User: A phenylalanine sits beside a methionine in a helix of the target, a bacterial SCP2 domain-containing protein.

The target sequence: MTGDCATHLKNLTGGAAMASRIREMMEAMPGAFLPEKAGSNKALIQLALTGDEGGNWVIDVADGQCQVREELVANPDVTVTMDGNDFVALYNNQMNPVSAFMSGKIKVSGNVGMVMQLLNWFDR

The starting nanobody: QVQLQESGGGLVQAGGSLRLSCAASGSVSSLYLITWYRQAPGKQREWVATMISEDRILYASSVEGRFTLSRDNAKNTVYLQMNSLKPEDTAVYYCNLFQDIDGYWGQGTQVTVSS

Folding the sequences together gives this model.
């Protein structure tokens, strides 16, 4: 439990700036969510970001709401594995998603189409 | 704009085969990332298979080994060959195509597998 003051003061690593950037983007995603685009769709997406600032995130869309959590879930609808920098570029419309799939930058286990549908549910 | 039309559904006995077609028309640039889904009454739409590239085709575990995706670029058509059909394969089958972020859906074709 302890919110150790060492973690409060600094848990510095060489990757703190990029981790903060990915964390900021992930934490902002629910605010960019477009419920009218998602409708009654449900999606539980495990996002496994690799590279220096990698991390495991869950994007949970249900009941017209979007939640984003840093965690691993047992039975996601789809697992997306990709480099964290590539994901930032993808989310910010700096990368063509079809080309990224074809080149292997986006590795998917499960419902591939859900990844494409997800991108349409956010004001990016 | 792209339009998708599924065909090839019908009634078949368990153990039989069907081939579904998804014909794309309009401003089609590629048949990659074409995906088949199915939906049985009272159930959520279920992913079946996706063609990411000629060498990379993904199947749901429930259909792997029984279903095969293929394409005919000259006809802008993707086929889902369904073998060893089971009653639980009964559903309306939909194809879906993404060009960039734009997603296109067909209207569906009914597959009914009797025991």
């Amino acid at each position: 439990m302890t919110g150790d003051c060492a973690t409060h003061l600094k848990n510095l690593t060489g990757g703190a700036a990029m981790a903060s950037r990915i964390r900021e983007m992930m934490e902002a995603m629910p605010g960019a969510f477009l419920p009218e685009k998602a409708g009654s769709n449900k999606a539980l997406i495990q996002l496994a970001l690799t590279g220096d600032e990698g991390g495991n995130w869950v994007i949970d869309v249900a009941d017209g709401q979007c939640q984003v959590r840093e965690e691993l879930v047992a039975n996601p609808d789809v697992t997306v594995t990709m480099d964290g920098n590539d994901f930032v570029a993808l989310y910010n419309n700096q990368m063509n998603p079809v080309s990224a799939f074809m080149s292997g930058k986006i590795k998917v286990s499960g419902n591939v189409g859900m990844v494409m549908q997800l991108l349409n549910w956010f004001d990016r | 704009q792209v339009q998708l039309q599924e065909s090839g559904g019908g009634l078949v006995q368990a153990g039989g085969s069907l081939r579904l077609s998804c014909a794309a028309s309009g401003s089609v640039s590629s048949l990659y990332l074409i995906t088949w889904y199915r939906q049985a009454p009272g159930k959520q739409r279920e992913w079946v298979a996706t063609m990411i590239s000629e060498d990379r085709i993904l199947y749901a575990s429930s259909v792997e080994g029984r279903f095969t995706l293929s394409r005919d670029n000259a006809k802008n058509t993707v086929y889902l060959q369904m073998n060893s059909l089971k009653p639980e394969d009964t559903a309306v089958y939909y194809c879906n195509l993404f060009q960039d972020i734009d997603g296109y859906w067909g209207q569906g074709t009914q597959v009914t597998v009797s025991s």

How should I read the variants?

Advisor: All structures and binding changes are computed predictions, not measurements. Edits are to the nanobody, numbered sequentially rather than by an antibody scheme. Each variant is built on and compared with the incumbent, the best design so far.

User: Verdict on Phe98Ser/Gln99Arg/Asp100Gly?

Advisor: Detrimental, as predicted. Neither the starting design nor this CDR3 variant docks convincingly, so contacts cannot explain the drop.

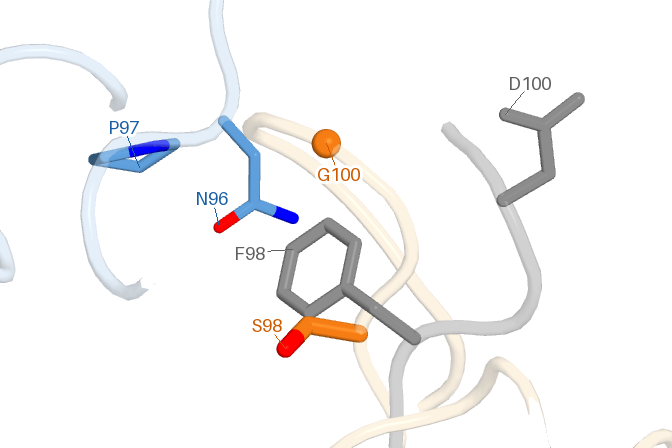
Phe98Ser and Asp100Gly near target Asn96 and Pro97, the old binder superposed on the new pose, with old side chains gray, new ones orange and target residues blue. Only one of the repeated predictions is pictured each time, with dashes for its possible hydrogen bonds; a bond that most other predictions lack is treated as absent in the text.

User: Is Asp55Gly/Ile101Trp a stronger binder, a weaker one, or no change?

Advisor: A weaker predicted binder. These CDR2 and CDR3 edits still give no reliable pose to interpret.

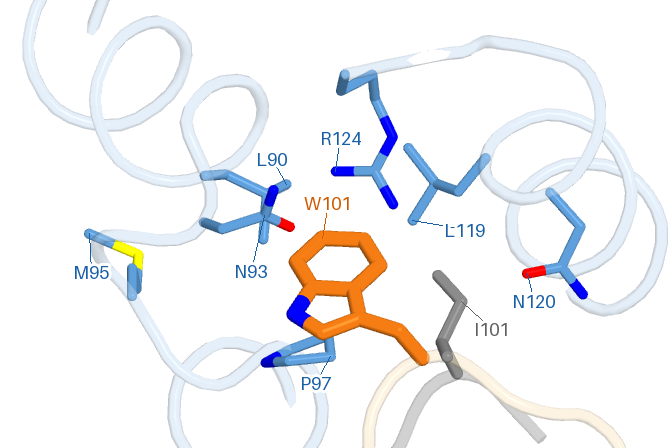
Ile101Trp with target Leu90, Pro97 and Leu119.

User: True or false: Leu31Asp/Ile101Trp boosts affinity.

Advisor: True, predicted affinity rises sharply, making this the incumbent. A credible pose emerges, with Asp31 in CDR1 against target Met102 and Trp101 against target Asn96 and Pro97. Indole against proline is a favorable pairing, but tryptophan did not suffice alongside Asp55Gly, so the credit goes to both edits together.

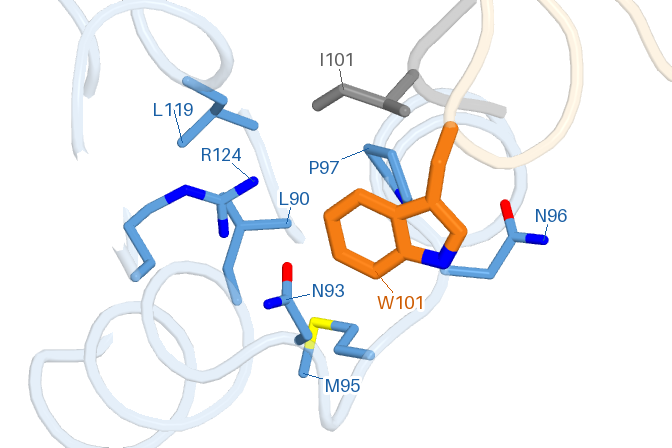
Ile101Trp with target Asn96, Pro97 and Leu119.

User: What happens with Ile52Leu/Arg56Leu?

Advisor: Modelled binding gets much weaker, and the pose becomes uncertain. In the incumbent's CDR2, Ile52 rests on target Phe101 and Met102, while Arg56 hydrogen-bonds to that phenylalanine's backbone. Leucine branches differently from isoleucine and cannot replace arginine's bond; either could matter.

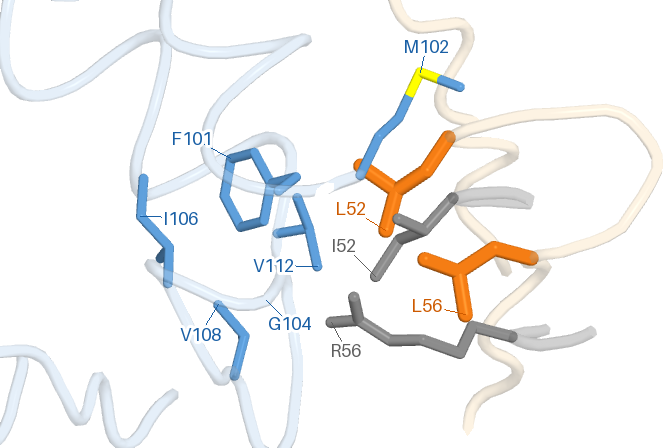
Ile52Leu and Arg56Leu with target Phe101 and Met102.

User: Does Phe98Pro/Gln99Tyr/Asp100Gly outperform the incumbent?

Advisor: No, it is predicted to underperform, and it docks differently. Position 98 trades target Met116 for Ser99 while keeping Val98. Gln99 only grazed target Val98, whereas Tyr99 makes a backbone hydrogen bond with target Ser99. Gly100 merely brushes that serine, giving up Asp100's bond to target Asn96.

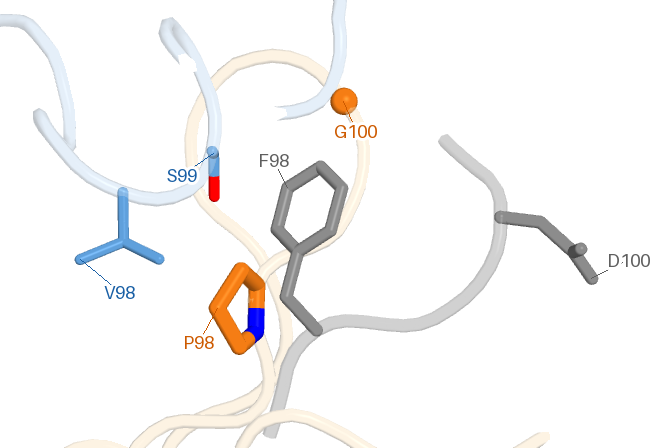
Phe98Pro and Asp100Gly with target Val98 and Ser99, the old binder superposed on the new pose.

User: Verdict on Gln99Trp/Trp101Ile?

Advisor: Strongly detrimental in the prediction, with no dependable pose. A tryptophan at the marginal position 99 apparently cannot replace the one lying against target Asn96 and Pro97, though it may also do harm itself.

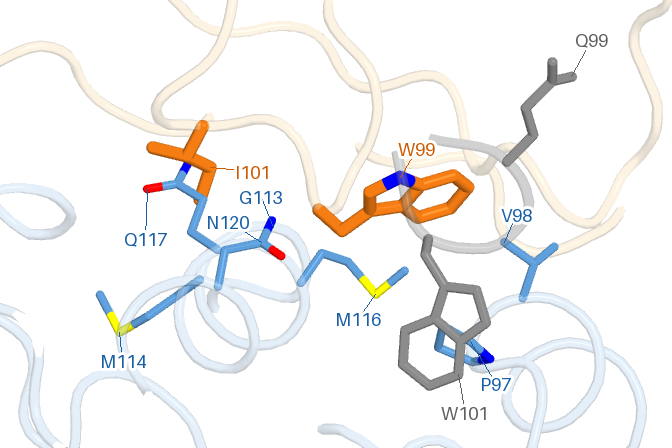
Trp101Ile and Gln99Trp near target Pro97, Val98 and Met116, the variant superposed on the earlier pose.

User: Stronger, weaker or unchanged for Asp31Tyr/Thr50Ser?

Advisor: Weaker, by prediction. Tyr31 meets target Met102 just as aspartate did. In CDR2, Thr50 sat against target Val112, but serine only skims it and Gly113. Losing threonine's methyl group plausibly loosens that fit, although tyrosine may contribute to the drop.

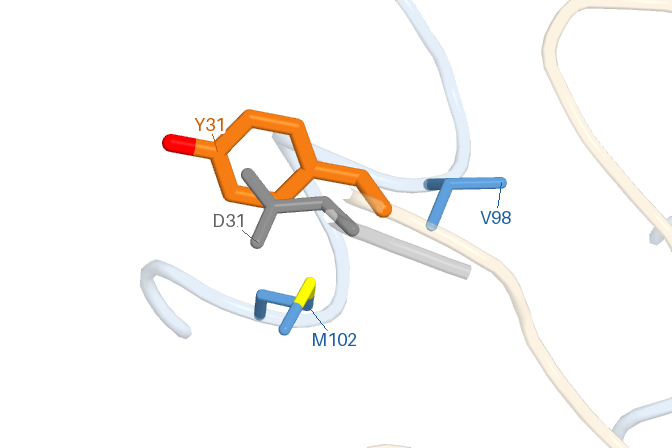
Asp31Tyr with target Val98 and Met102.

User: True or false: Leu33Ile/Trp101Asn raises affinity.

Advisor: False; expected affinity falls steeply and the docking becomes unreliable. Leu33 in CDR1 nestled among target Val98, Phe101 and Met116. Reshaping it while replacing the indole with a small amide probably disturbs two hydrophobic contacts at once.

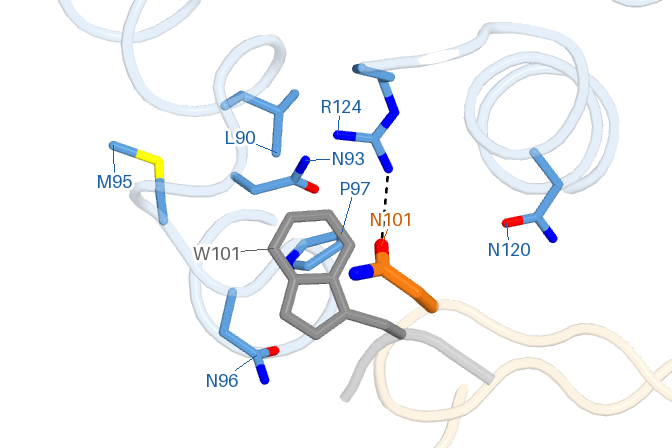
Trp101Asn with target Leu90, Asn96 and Pro97.

User: What if we go with Thr35Val/Phe98Ser?

Advisor: Predicted binding weakens greatly, leaving no trustworthy pose. Thr35 in CDR1 hardly reached target Gly113, whereas Phe98 covered target Val98 and Met116. Putting a small polar serine over those greasy residues is the likelier cause.

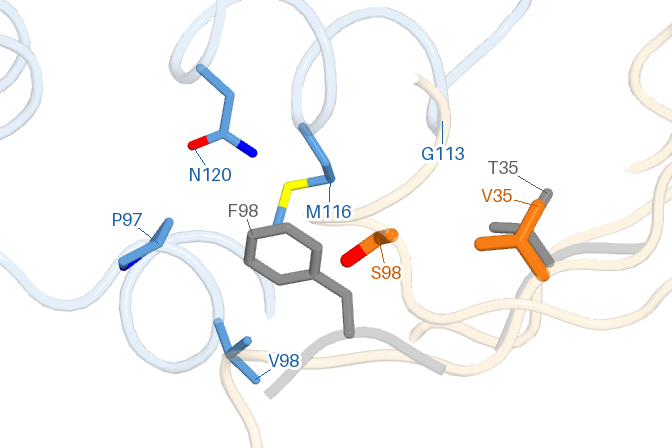
Phe98Ser and Thr35Val near target Val98, Gly113 and Met116, the variant superposed on the earlier pose.

User: Does Phe98Pro alone beat the incumbent?

Advisor: No, its computed binding is weaker. The pose shifts again, with proline against target Val98 and Ser99 and away from Met116. This edit suffices to do harm, perhaps because proline lacks the aromatic ring's reach and constrains the loop.

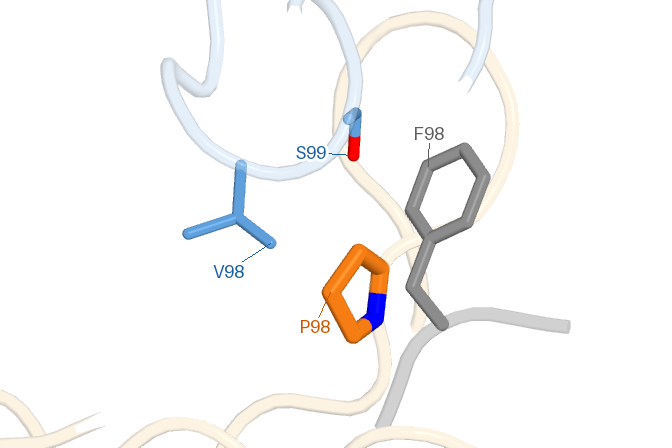
Phe98Pro with target Val98 and Ser99, the old binder superposed on the new pose.

User: Verdict on Ser29Gly/Glu54Asp/Gly103Ser?

Advisor: Predicted to be beneficial, so all three edits, one per CDR, are kept. None of these positions touches the target consistently, before or after. Framework Tyr37, however, gains contact with target Gly113 and Gln117, including a hydrogen bond to the glycine's backbone, while Trp47 leaves target Gly110. The effect seems indirect and cannot be assigned to one edit.

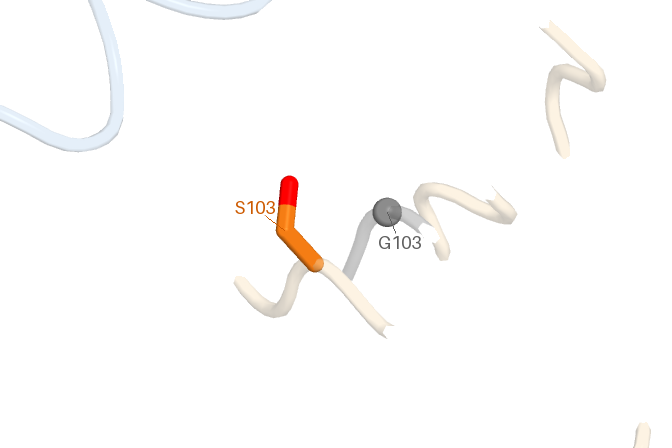
Gly103Ser, with no target residue close enough to draw.

User: Where does Thr35Tyr/Arg56Tyr fall: stronger, weaker or unchanged?

Advisor: Much weaker in the model. Thr35 grazed target Met116; tyrosine presses on target Val112 and Gly113. Tyr56 only brushes target Phe101, losing arginine's bonds to the backbone there and at Met102. Tyr37, Phe98 and Asp100 lose contacts too, suggesting that added bulk pushes the partners out of register.

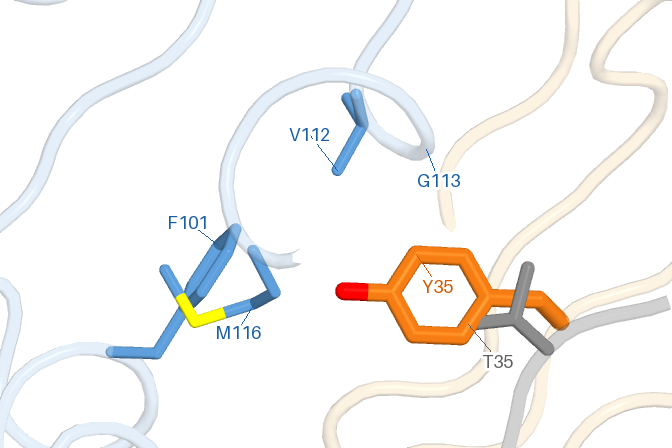
Thr35Tyr with target Val112, Gly113 and Met116.

User: True or false: Arg56Leu/Phe98His improves affinity.

Advisor: False; predicted affinity stays about level, and the incumbent remains. Leu56 loses steady contact, and histidine keeps only target Met116 from phenylalanine's patch of Pro97, Val98, Met116 and Leu119. Tyr37 lets go as Trp47 regains target Gly110. The contacts do not explain this tolerance, but it points toward Ile52Leu as the costlier half of the earlier Arg56Leu pair.

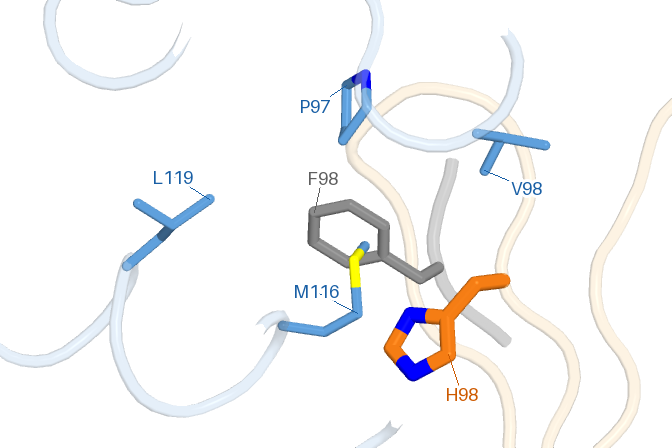
Phe98His with target Pro97, Val98, Met116 and Leu119.

User: What does Asp55Gly do by itself?

Advisor: Computed binding improves, and it joins the incumbent. Position 55 has no lasting target contact either way. Elsewhere, Asp31 gains target Val98, Leu33 trades target Phe101 for Val112, and Trp47 gains target Gly110, while Tyr37 leaves target Gly113. Glycine may relax the CDR2 turn. Its earlier appearance in a losing pair suggests that context matters.

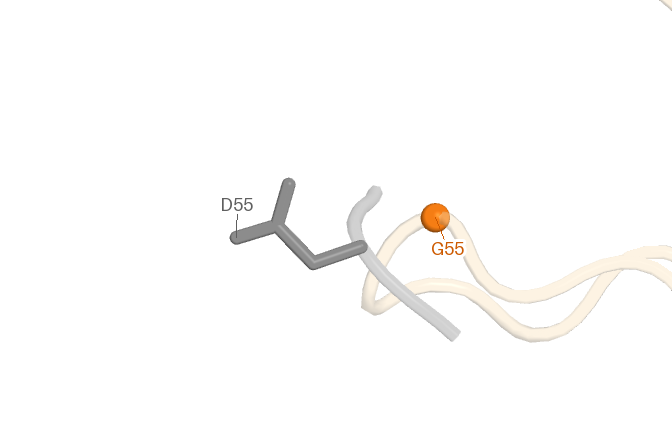
Asp55Gly, with no target residue close enough to draw.

User: Does Asp54Thr/Asn96Leu/Phe98Ser outperform the incumbent?

Advisor: No, it is predicted to fall far short. Asp54 now lies against target Met102, which threonine scarcely reaches. Leucine cannot make the hydrogen bond from the nanobody's Asn96, in CDR3, to target Gln117. Ser98 keeps target Met116 but loses Pro97, Val98 and Gln117. New framework hydrogen bonds from Tyr37 and Gln44 apparently cannot compensate.

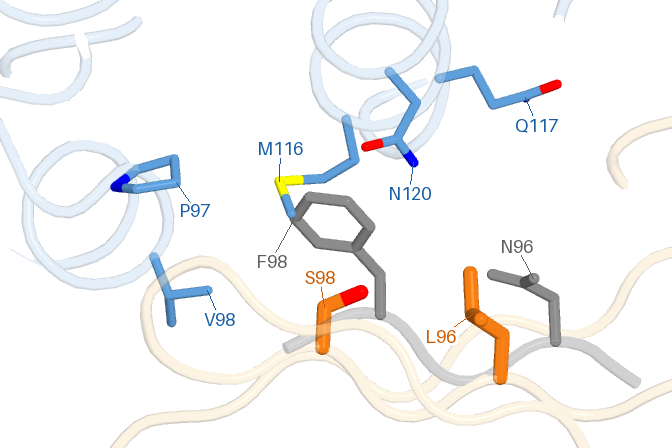
Phe98Ser and Asn96Leu with target Val98, Met116 and Gln117.

User: Verdict on Ile52Trp/Leu58Ile/Trp101Thr?

Advisor: Heavily detrimental, as modelled. Trp52 keeps target Phe101 but swaps Met102 for Val112, which position 58 touches before and after. Trp101 spanned target Leu90, Pro97, Leu119 and Arg124, with a backbone hydrogen bond to Asn120; threonine only skims Asn93, Pro97 and Asn120. Vacating that largely hydrophobic patch probably costs most, though the edit is not isolated.

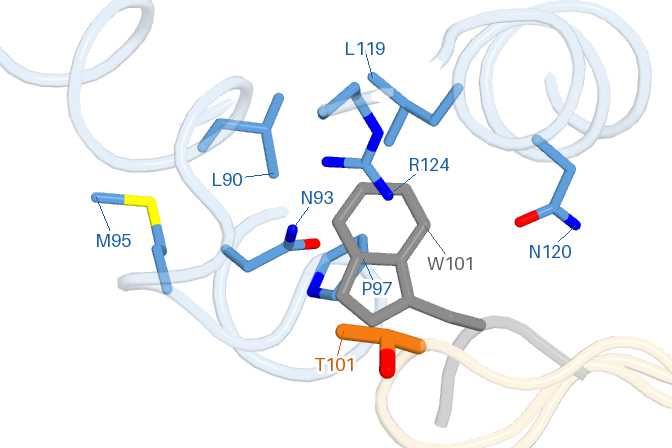
Trp101Thr with target Leu90, Pro97, Leu119 and Arg124.

User: Stronger, weaker or unchanged for Val28Ile?

Advisor: Essentially unchanged in the prediction, so it is not kept. Neither side chain at this CDR1 position engages the target steadily, which fits an extra carbon making little difference.

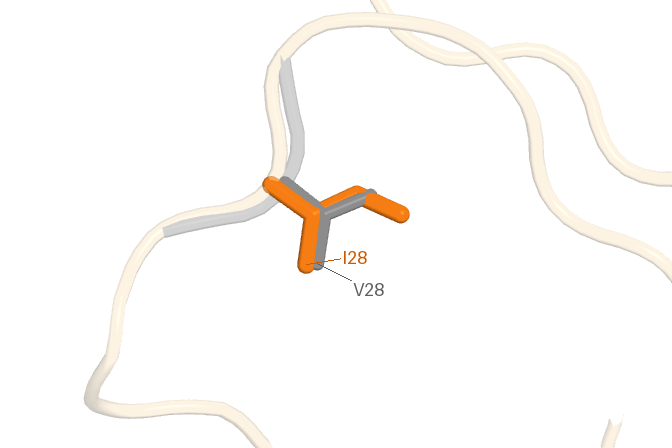
Val28Ile, with no target residue close enough to draw.

User: Which design comes out best, and what does this target want?

Advisor: The best carries Ser29Gly/Leu31Asp/Glu54Asp/Asp55Gly/Ile101Trp/Gly103Ser, with a confidently modelled interface and far better predicted binding than the start.

Its sequence: QVQLQESGGGLVQAGGSLRLSCAASGSVGSDYLITWYRQAPGKQREWVATMISDGRILYASSVEGRFTLSRDNAKNTVYLQMNSLKPEDTAVYYCNLFQDWDSYWGQGTQVTVSS

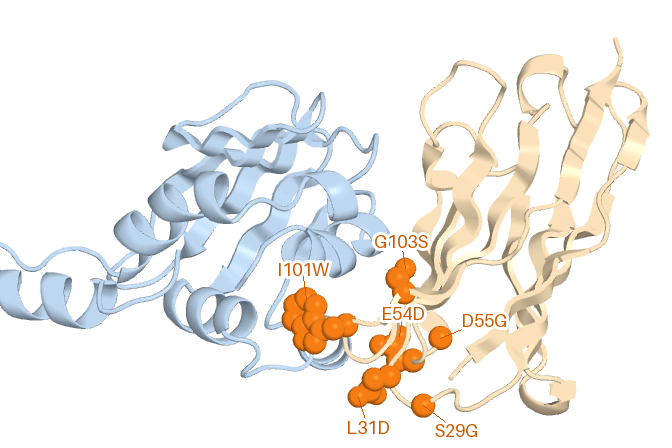
The final complex, target pale blue and binder pale orange, with side chains that differ from the start as orange spheres.

The predictions favor hydrophobic coverage of the target's helices: a large aromatic, Trp101, over target Leu90, Pro97 and Leu119, and Phe98 over target Pro97, Val98 and Met116. Aliphatic Leu33 meets target Val98, Val112 and Met116, Ile52 meets target Phe101 and Met102, and Thr50 and Leu58 meet target Val112.

Polar residues complete the fit. Asp31 and Asp54 flank target Met102, the nanobody's Asn96 and Ser103 hydrogen-bond to target Gln117, and Asp100 to target Asn96. Arg56's bond to the target backbone looks dispensable, while glycine suits position 55 despite making no steady contact.

The predictions disfavor proline at 98. On the evidence of combined edits, they also argue against serine there, smaller residues at 101, bulk at 35, and reshaping Leu33 or Ile52.